Researcher: Our starting point is a nanobody against a Nudix hydrolase domain-containing protein from the Parcubacteria group. Residues in both chains are numbered sequentially, so the nanobody numbers follow no antibody scheme.
Target sequence: MMKIQRRKANFVPFRRTRGGVEVYLSQRSKIAKQFPDMWSFWGGGIEEGESPEQAMRREVKEELVYEFPLCTFFGIYYDTAPNEKHIFYAEVGDDFENEIEIKEGQGGKFFSRREIAGLLNLVPGDELALNDLFALLEGR
Starting nanobody: QVQLVESGGGLVQAEGSLRLSCLVSGDILSSYSAGWYRQAPGKQREFVARILSDGNIKYADSVRGRFTISKDNSKKTLYLQMGSLQPEDTAVYYCRLVSRDIYWGQGTQVTVSS

A model of the two together, with the target as the first chain:
Amino acid sequence: MMKIQRRKANFVPFRRTRGGVEVYLSQRSKIAKQFPDMWSFWGGGIEEGESPEQAMRREVKEELVYEFPLCTFFGIYYDTAPNEKHIFYAEVGDDFENEIEIKEGQGGKFFSRREIAGLLNLVPGDELALNDLFALLEGR
Amino acid sequence: QVQLVESGGGLVQAEGSLRLSCLVSGDILSSYSAGWYRQAPGKQREFVARILSDGNIKYADSVRGRFTISKDNSKKTLYLQMGSLQPEDTAVYYCRLVSRDIYWGQGTQVTVSS
């Protein structure tokens, strides 16, 4: 049985471009307790009394100063800490980066599937969720 | 069906003021984020300002301090008060509401003469 360090609610904004689907990831602070300086999902810990969706919306408001009326639950995944990650996603528009205010970490960036495959500092274990998510979105 | 109708555009001299209004059909303005965007001739549409459902506001750098976004949920109306207008603010201004879908208004022309 796996010992879970934390239960997290995570969020993946995505967009569709001529080159395909891209996902928006967060670069963690260089002084983060877990996985410093690595790329991962937006979001954070689920607090007592919160559903995963409530936690995701609270964290997105805190980290991006933004809200998503419609988002979709994708599934539960694990990184190598391990953290139990409840992952949500939503399509965003072309003005997304202009509308948000990044309050945590080193910033965000859109990545293509190819760029993810070459990313050396992705949080270990997150590649499973990202591979499945790209497969879902590209098949739609 | 959600409809957004902009009004209040027109011709104004530099340093002048205008107030844009966006009437939102249905009782949904309080529940969703809303914003203003603009498109000048030959340019891509750009973000101007948005207000989240909880009242949090963000402005584009180019308009901060000169423009004020607000809403009146009882009147189902989103506003953009534009002050210290410059010729560079000349554009078609669009209202946007983000719910389960993205809704755009038809646009209202703002022309600032020098």
How does this design sit on the target?

Modeller: It uses CDR2, CDR3 and two framework residues. All of this, poses and rankings alike, is computational prediction; no assay stands behind any of it.

In CDR2, the binder's Leu52 rests against the target's Lys61, Val65 and Glu67. Ser53 hydrogen-bonds to Glu67, partly through its own backbone, and Asp54 forms a salt bridge with Lys61. The side chains of Arg50 and Lys58 hydrogen-bond to target backbone, Arg50 at Val65 and Glu99, Lys58 at Asn98 and Ile100. In CDR3, Arg96 pairs with Glu99 and Val98 leans on Pro69. From the framework, Tyr37 hydrogen-bonds to Glu99, and Phe47 lies against Asp95, Asn98 and Glu99. Much of the target surface is therefore acidic, with Lys61 as a basic spot and Val65, Tyr66, Pro69 and Leu70 offering nonpolar contact.

Researcher: Trial 1 is R96L plus S99A, both in CDR3. What happens?

Modeller: The pair is predicted to bind worse, so the incumbent stays. Arg96 holds a salt bridge with the target's Glu99, while Ser99 only grazes Pro69. The model settles on no reliable pose for the variant, so its new contacts can't be read. Leucine has no charge to offer Glu99, which probably matters, though the two substitutions aren't separated.

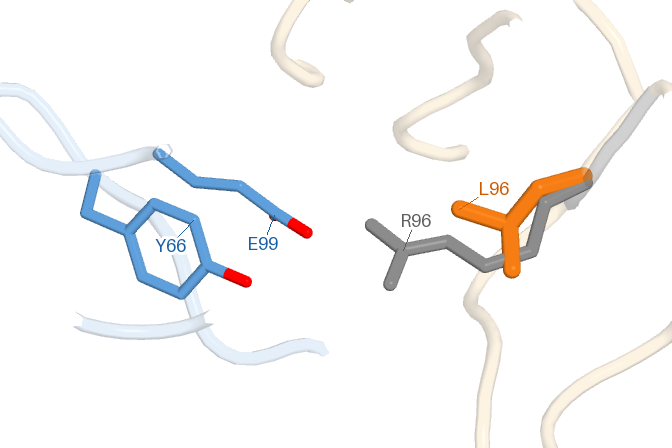
Close-up of R96L laid onto the earlier design's pose, with the old side chain gray, the new one orange, and the target's Tyr66 and Glu99 blue. In every panel, a dashed line is a polar contact in that particular model; the text goes by what most predictions agree on, which may be fewer bonds.

Researcher: Trial 2 is S33K in CDR1 plus R50K in CDR2. Lysine for arginine looks mild.

Modeller: Predicted affinity falls sharply, and the incumbent is kept. Ser33 has only slight contact with the target's Glu67, but Arg50 hydrogen-bonds to the backbone of Val65 and Glu99. Lysine keeps the charge but has fewer hydrogen-bonding groups, so it may not replace both bonds. With no dependable pose, the share owed to S33K stays unknown.

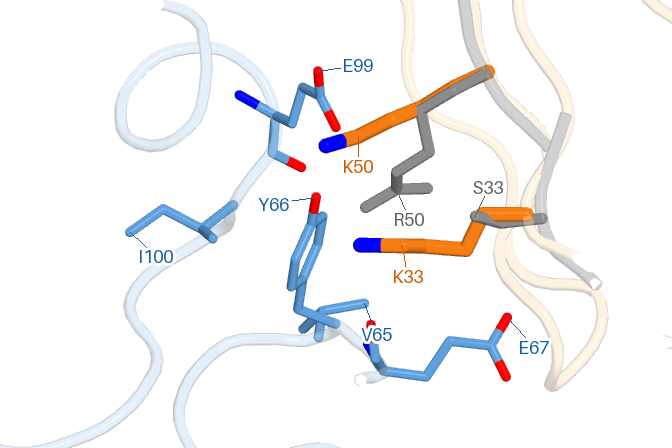
Close-up of S33K and R50K laid onto the earlier design's pose, with the target's Val65, Tyr66, Glu67, Glu99 and Ile100.

Researcher: Trial 3 joins Y32L, L52E, D54N and S99G, across all three loops.

Modeller: That set is predicted to be strongly deleterious, and the incumbent stands. Leu52 touches the target's Lys61, Val65 and Glu67, and Asp54 pairs with Lys61; Tyr32 has no steady contact and Ser99 a marginal one. L52E puts a negative charge near Glu67 while D54N removes the one facing Lys61, a plausible double cost. The variant's own pose is too uncertain to confirm it.

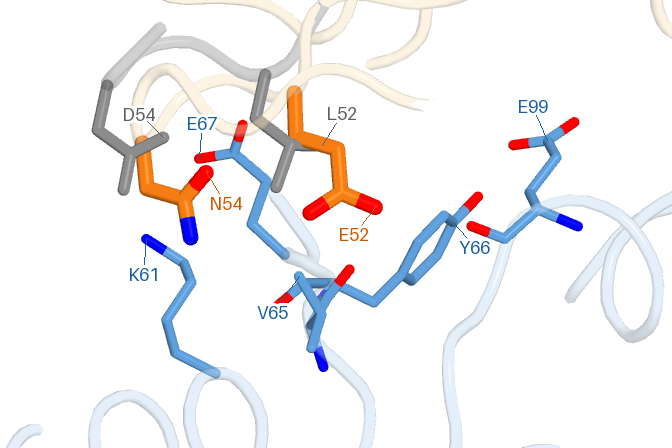
Close-up of L52E and D54N laid onto the earlier design's pose, with the target's Lys61, Val65, Tyr66, Glu67 and Glu99.

Researcher: Trial 4 is L52R plus K58H in CDR2, with R96Y in CDR3.

Modeller: It is predicted to bind far worse, and nothing is carried forward. Three working contacts change together: Leu52's nonpolar patch, Lys58's hydrogen bonds to the target backbone at Asn98 and Ile100, and Arg96's salt bridge with Glu99. Tyrosine can't supply that last charge, and L52R brings a positive charge towards Lys61. Either could contribute, but no trustworthy pose shows which dominates.

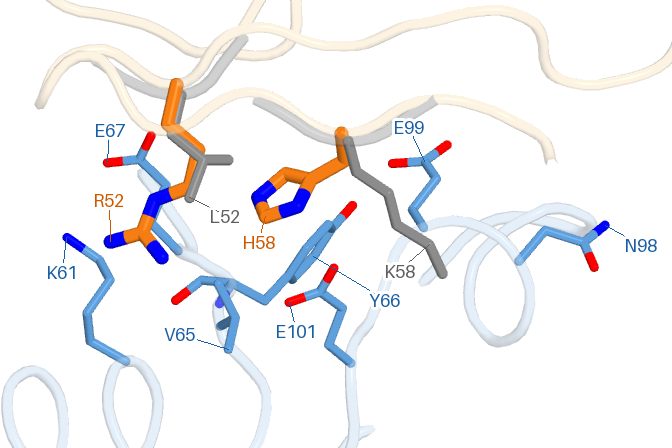
Close-up of L52R and K58H laid onto the earlier design's pose, with the target's Lys61, Val65, Tyr66, Glu67, Asn98, Glu99 and Glu101.

Researcher: Trial 5 stays within CDR2: S53H, D54Y and K58Y.

Modeller: The trio is predicted to impair binding badly; the incumbent remains. Before the change, Ser53 bonds to the target's Glu67, Asp54 pairs with Lys61, and Lys58 bonds to backbone while lying near Glu99 and Glu101. Two charges that suit their surroundings disappear, a likely part of the loss. The prediction offers no firm replacement contacts.

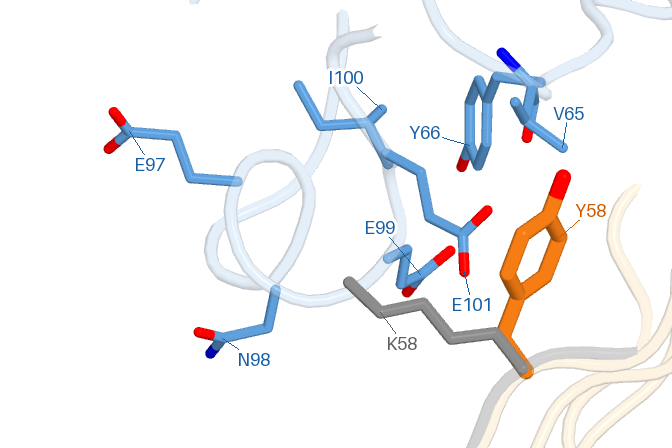
Close-up of K58Y laid onto the earlier design's pose, with the target's Val65, Tyr66, Glu97, Asn98, Glu99, Ile100 and Glu101.

Researcher: Trial 6 is a single substitution, L52Y.

Modeller: Alone, it is predicted to be strongly deleterious, so Leu52 stays. That leucine sits against the target's Lys61, Val65 and Glu67. Tyrosine is bulkier, aromatic and rigid, and perhaps doesn't fit the space leucine fills. The pose is unresolved, so the clash is a guess, but the effect belongs to this position.

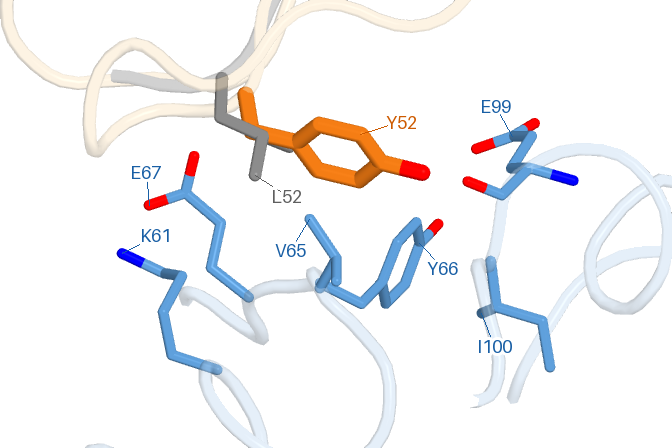
Close-up of L52Y laid onto the earlier design's pose, with the target's Lys61, Val65, Tyr66, Glu67, Glu99 and Ile100.

Researcher: Trial 7 is D54G in CDR2 with R96T and V98I in CDR3.

Modeller: Predicted affinity drops heavily, and the incumbent is unchanged. Asp54 and Arg96 hold salt bridges with the target's Lys61 and Glu99, and neither glycine nor threonine carries a charge. Losing both pairs is the likeliest reason. Val98 touches Pro69, but what V98I contributes is hidden by its companions and by the lack of a clear pose.

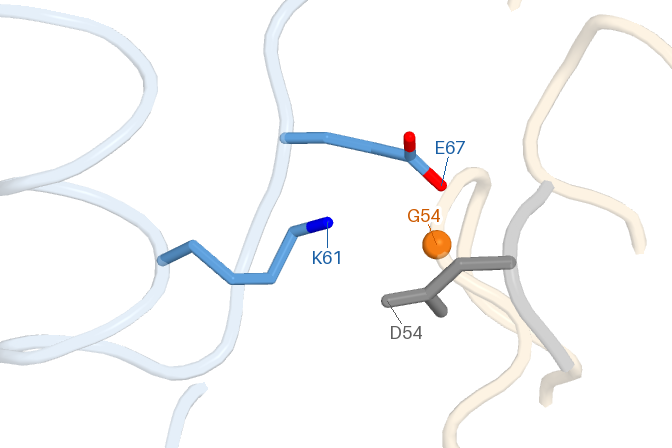
Close-up of D54G laid onto the earlier design's pose, with the target's Lys61 and Glu67.

Researcher: Trial 8 is D54E, which keeps the charge and lengthens the side chain.

Modeller: It is predicted to be neutral, and the incumbent is retained. The salt bridge with the target's Lys61 is gone, and Glu54 lies close to the like-charged Glu67. Val98 also leaves Pro69. Against that, the binder's Arg96 gains a salt bridge with Asp95 and Arg100 reaches Leu70, so gains and losses may roughly cancel.

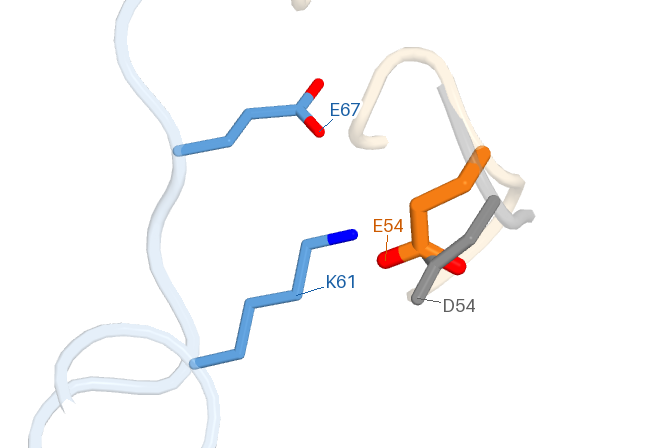
Close-up of D54E with the target's Lys61 and Glu67.

Researcher: Trial 9 is R96K, one basic residue for another in CDR3.

Modeller: This is predicted to be strongly beneficial and becomes the new incumbent. Arg96 pairs with the target's Glu99 alone; Lys96 pairs with both Asp95 and Glu99. The binder's Arg50 also comes to rest against Glu99. A positive charge shared between two acids plausibly accounts for the gain.

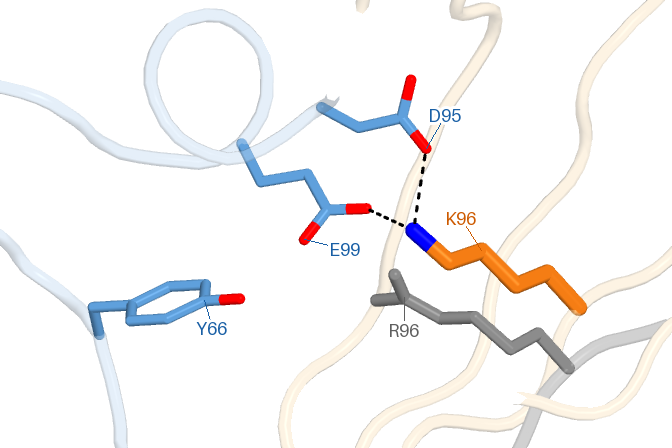
Close-up of R96K with the target's Tyr66, Asp95 and Glu99.

Researcher: Trial 10 builds on Lys96 with L52M, S53T, V98I and R100G.

Modeller: Together they are predicted to bind better, and all four are carried forward. Met52 touches the target's Lys61 and Val65 as well as Tyr66 and Glu67. Thr53 keeps Ser53's hydrogen bonds to Glu67 and adds side-chain contact. Ile98, larger than valine, moves from a light touch on Pro69 to firm contact with Tyr66 and Glu99. Gly100 has only faint contacts, Ser33 gains a hydrogen bond to Glu67, and Arg50 and Lys58 lose contact with Glu99. More nonpolar contact may explain the gain, but no single substitution earns the credit.

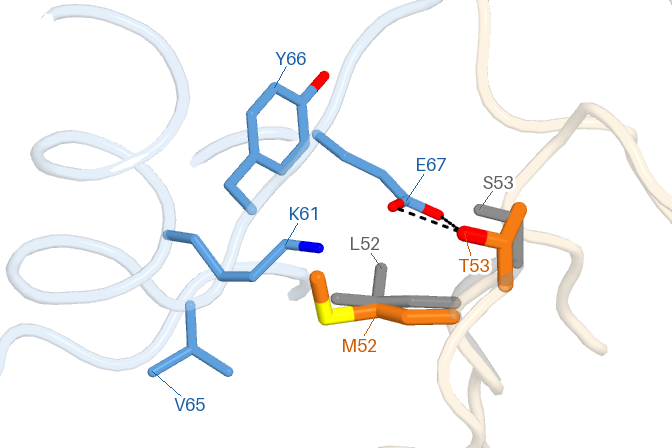
Close-up of L52M and S53T with the target's Lys61, Val65, Tyr66 and Glu67.

Researcher: Trial 11 is S33A in CDR1 plus N56D in CDR2.

Modeller: The pair is predicted to improve binding and is the new incumbent. Ala33 gives up Ser33's hydrogen bond to the target's Glu67. Asp56, where asparagine only brushes Val65, forms a salt bridge with Lys61 and sits against Val65. That added charge pairing is the probable benefit, though S33A isn't tested apart from it.

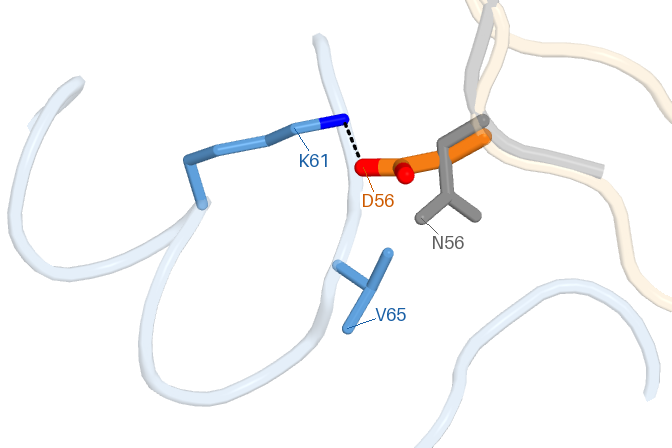
Close-up of N56D with the target's Lys61 and Val65.

Researcher: Trial 12 is Y32F, M52N, D56T and S99T.

Modeller: Predicted binding is far worse, and the incumbent holds. Tyr32 and Ser99 both touch the target's Pro69, Met52 lies on Tyr66 and Glu67, and Asp56 pairs with Lys61. Asparagine is a polar stand-in for a nonpolar side chain, and threonine has no charge for Lys61; both may hurt. The new arrangement isn't predicted clearly enough to divide the blame.

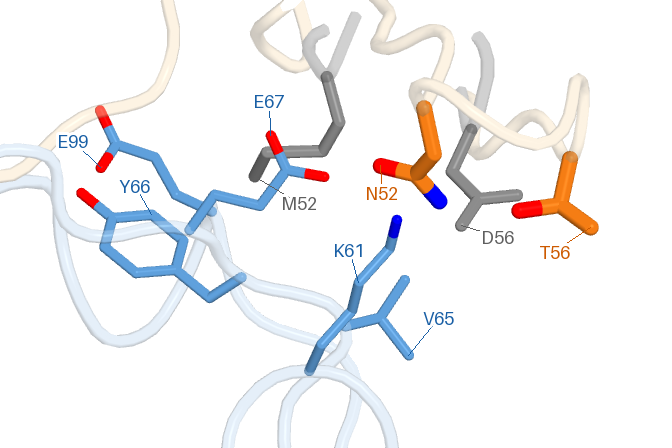
Close-up of M52N and D56T with the target's Lys61, Val65, Tyr66, Glu67 and Glu99.

Researcher: Trial 13 is T53M and K58W in CDR2, with S99E in CDR3.

Modeller: It is predicted to be strongly deleterious; the incumbent stays. Lys58 hydrogen-bonds to the target backbone at Asn98 and Ile100, Thr53 bonds to Glu67, and Ser99 touches Pro69. Tryptophan removes a positive charge from an acidic neighbourhood, one likely cost among three untested separately. No solid pose emerges for the variant.

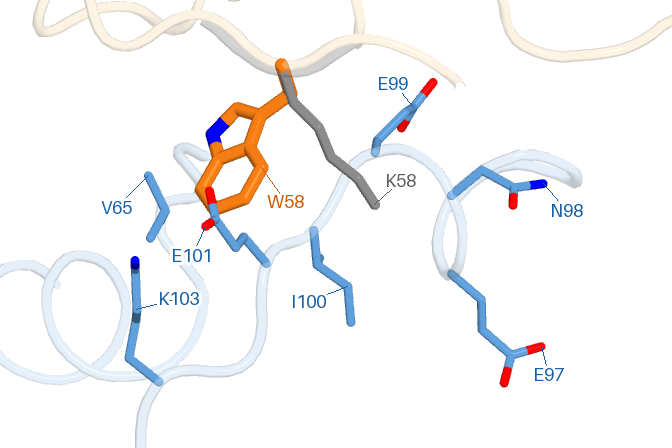
Close-up of K58W laid onto the earlier design's pose, with the target's Val65, Glu97, Asn98, Glu99, Ile100, Glu101 and Lys103.

Researcher: Trial 14 is M52L on its own, returning that position to leucine.

Modeller: The model calls it neutral, so Met52 remains. Leu52 touches the target's Lys61, Val65 and Glu67, and Ala33 gains contact with Glu67. But Asp56 loses both Lys61 and Val65 and ends up near the like-charged Glu101. The two nonpolar side chains look interchangeable here, with gains and losses perhaps balancing.

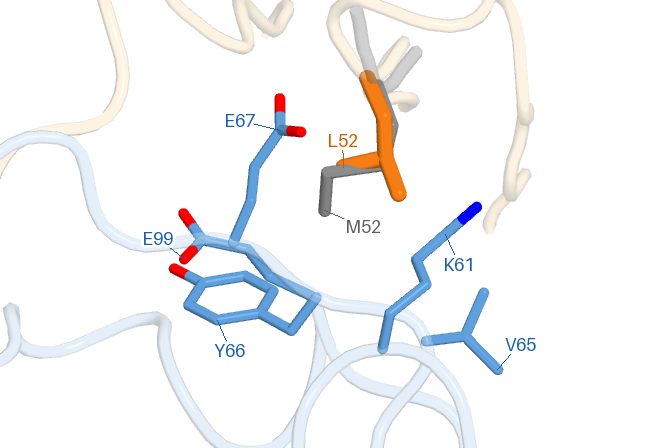
Close-up of M52L with the target's Lys61, Val65, Tyr66, Glu67 and Glu99.

Researcher: Trial 15 is G100R, restoring the arginine in CDR3.

Modeller: By itself it is predicted to bind much worse, and Gly100 stays. The contacts don't explain why: Arg100 gains a salt bridge with the target's Glu91, and the binder's Asp101 is no longer crowded by Asp94. On paper both look favourable, so the cause is open.

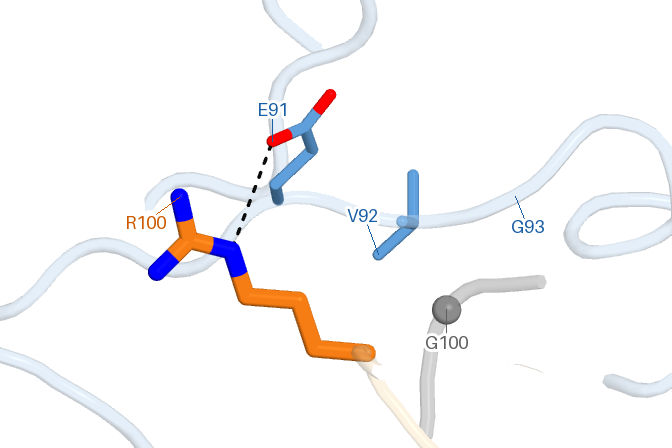
Close-up of G100R with the target's Glu91, Val92 and Gly93.

Researcher: Trial 16 is I98T, also a single substitution.

Modeller: It is predicted to impair binding severely, and the incumbent keeps Ile98. That isoleucine lies against the target's Tyr66 and Glu99. Threonine is smaller and more polar, so it probably gives up nonpolar contact, although its pose can't be relied on.

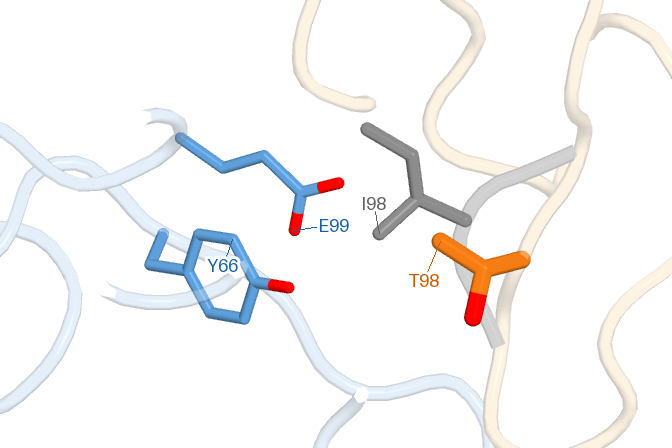
Close-up of I98T laid onto the earlier design's pose, with the target's Tyr66 and Glu99.

Researcher: Trial 17 is Y32F, R50H, D54G and D101N.

Modeller: A large fall in predicted affinity follows, and none of the four is kept. Arg50 bonds to the target backbone at Val65 and Glu99, Asp54 pairs with Lys61, Tyr32 touches Pro69, and Asp101 bonds to the backbone of Asp94 despite acidic neighbours. Weakening Arg50 and removing Asp54's charge are the likelier costs, but the group can't be untangled and its pose is unclear.

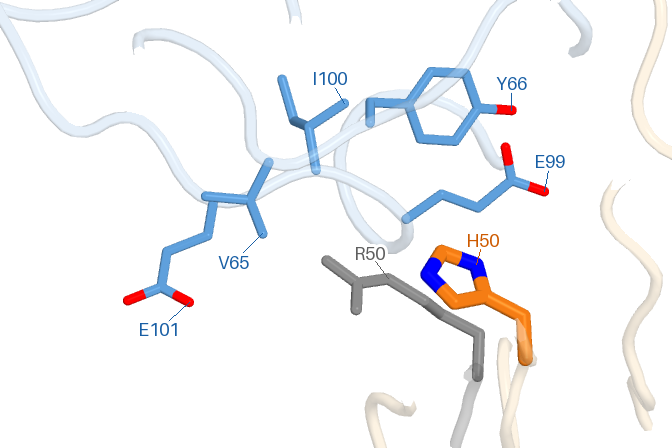
Close-up of R50H with the target's Val65, Tyr66, Glu99, Ile100 and Glu101.

Researcher: Trial 18 is M52L again, now with S99F and I102R in CDR3.

Modeller: The combination is predicted to be beneficial and becomes the incumbent. Phe99 touches the target's Leu70 as well as Pro69, where Ser99 reaches only Pro69. Leu52 brings the same contact changes as in trial 14, including Asp56's move from Lys61 towards Glu101. Arg102, like Ile102, has no steady contact. Since M52L alone is neutral, the larger nonpolar surface of Phe99 is a reasonable explanation, but I102R isn't ruled out.

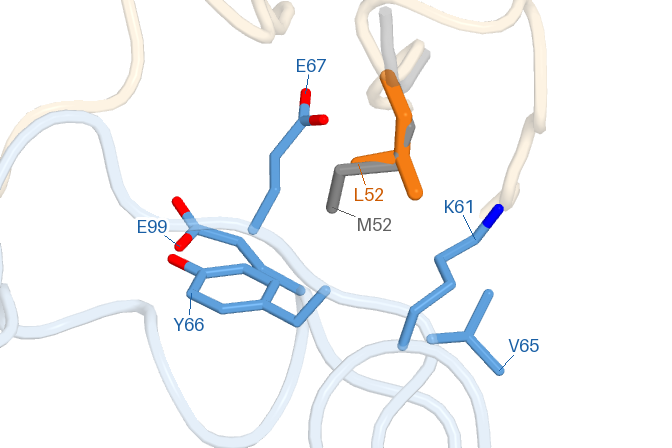
Close-up of M52L with the target's Lys61, Val65, Tyr66, Glu67 and Glu99.

Researcher: So which design ends up best?

Modeller: The one from trial 18, predicted to bind far better than the start.
Final nanobody: QVQLVESGGGLVQAEGSLRLSCLVSGDILSSYAAGWYRQAPGKQREFVARILTDGDIKYADSVRGRFTISKDNSKKTLYLQMGSLQPEDTAVYYCKLIFGDRYWGQGTQVTVSS

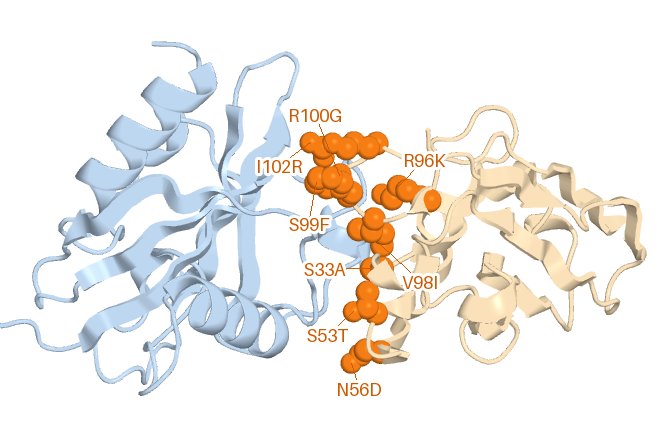
The whole final complex, with the target pale blue, the binder pale orange, and the side chains that differ from the start shown as orange spheres.

Researcher: What does this target want from a binder?

Modeller: The predictions favor matching charge at a few positions and nonpolar contact between them. At 96, lysine is best, reaching Asp95 and Glu99; arginine is weaker, and every set with an uncharged residue there fares worse. At 52, leucine or methionine suits the patch around Lys61, Val65 and Glu67. Tyrosine alone is strongly unfavourable, and charged or polar choices appear only in sets that fall badly. At 98, isoleucine against Tyr66 is favored over threonine.

Some advice is less certain, because substitutions came together. Keep Arg50 and Lys58 for their bonds to target backbone; every set replacing either falls sharply. Keep an acid at 54: glutamate is tolerated, while sets with uncharged residues do badly. Small, hydroxyl-bearing serine or threonine works at 53. Phenylalanine at 99 looks promising beside Pro69 and Leu70. Aspartate at 56 arrives with a gain, yet its salt bridge with Lys61 is absent from the final pose, so its value is unsettled.

Avoid adding negative charge near Glu67 and Glu99, or bulk at 52. Avoid arginine at 100 in this background too, even though it finds a salt bridge: one attractive new contact doesn't guarantee better predicted binding.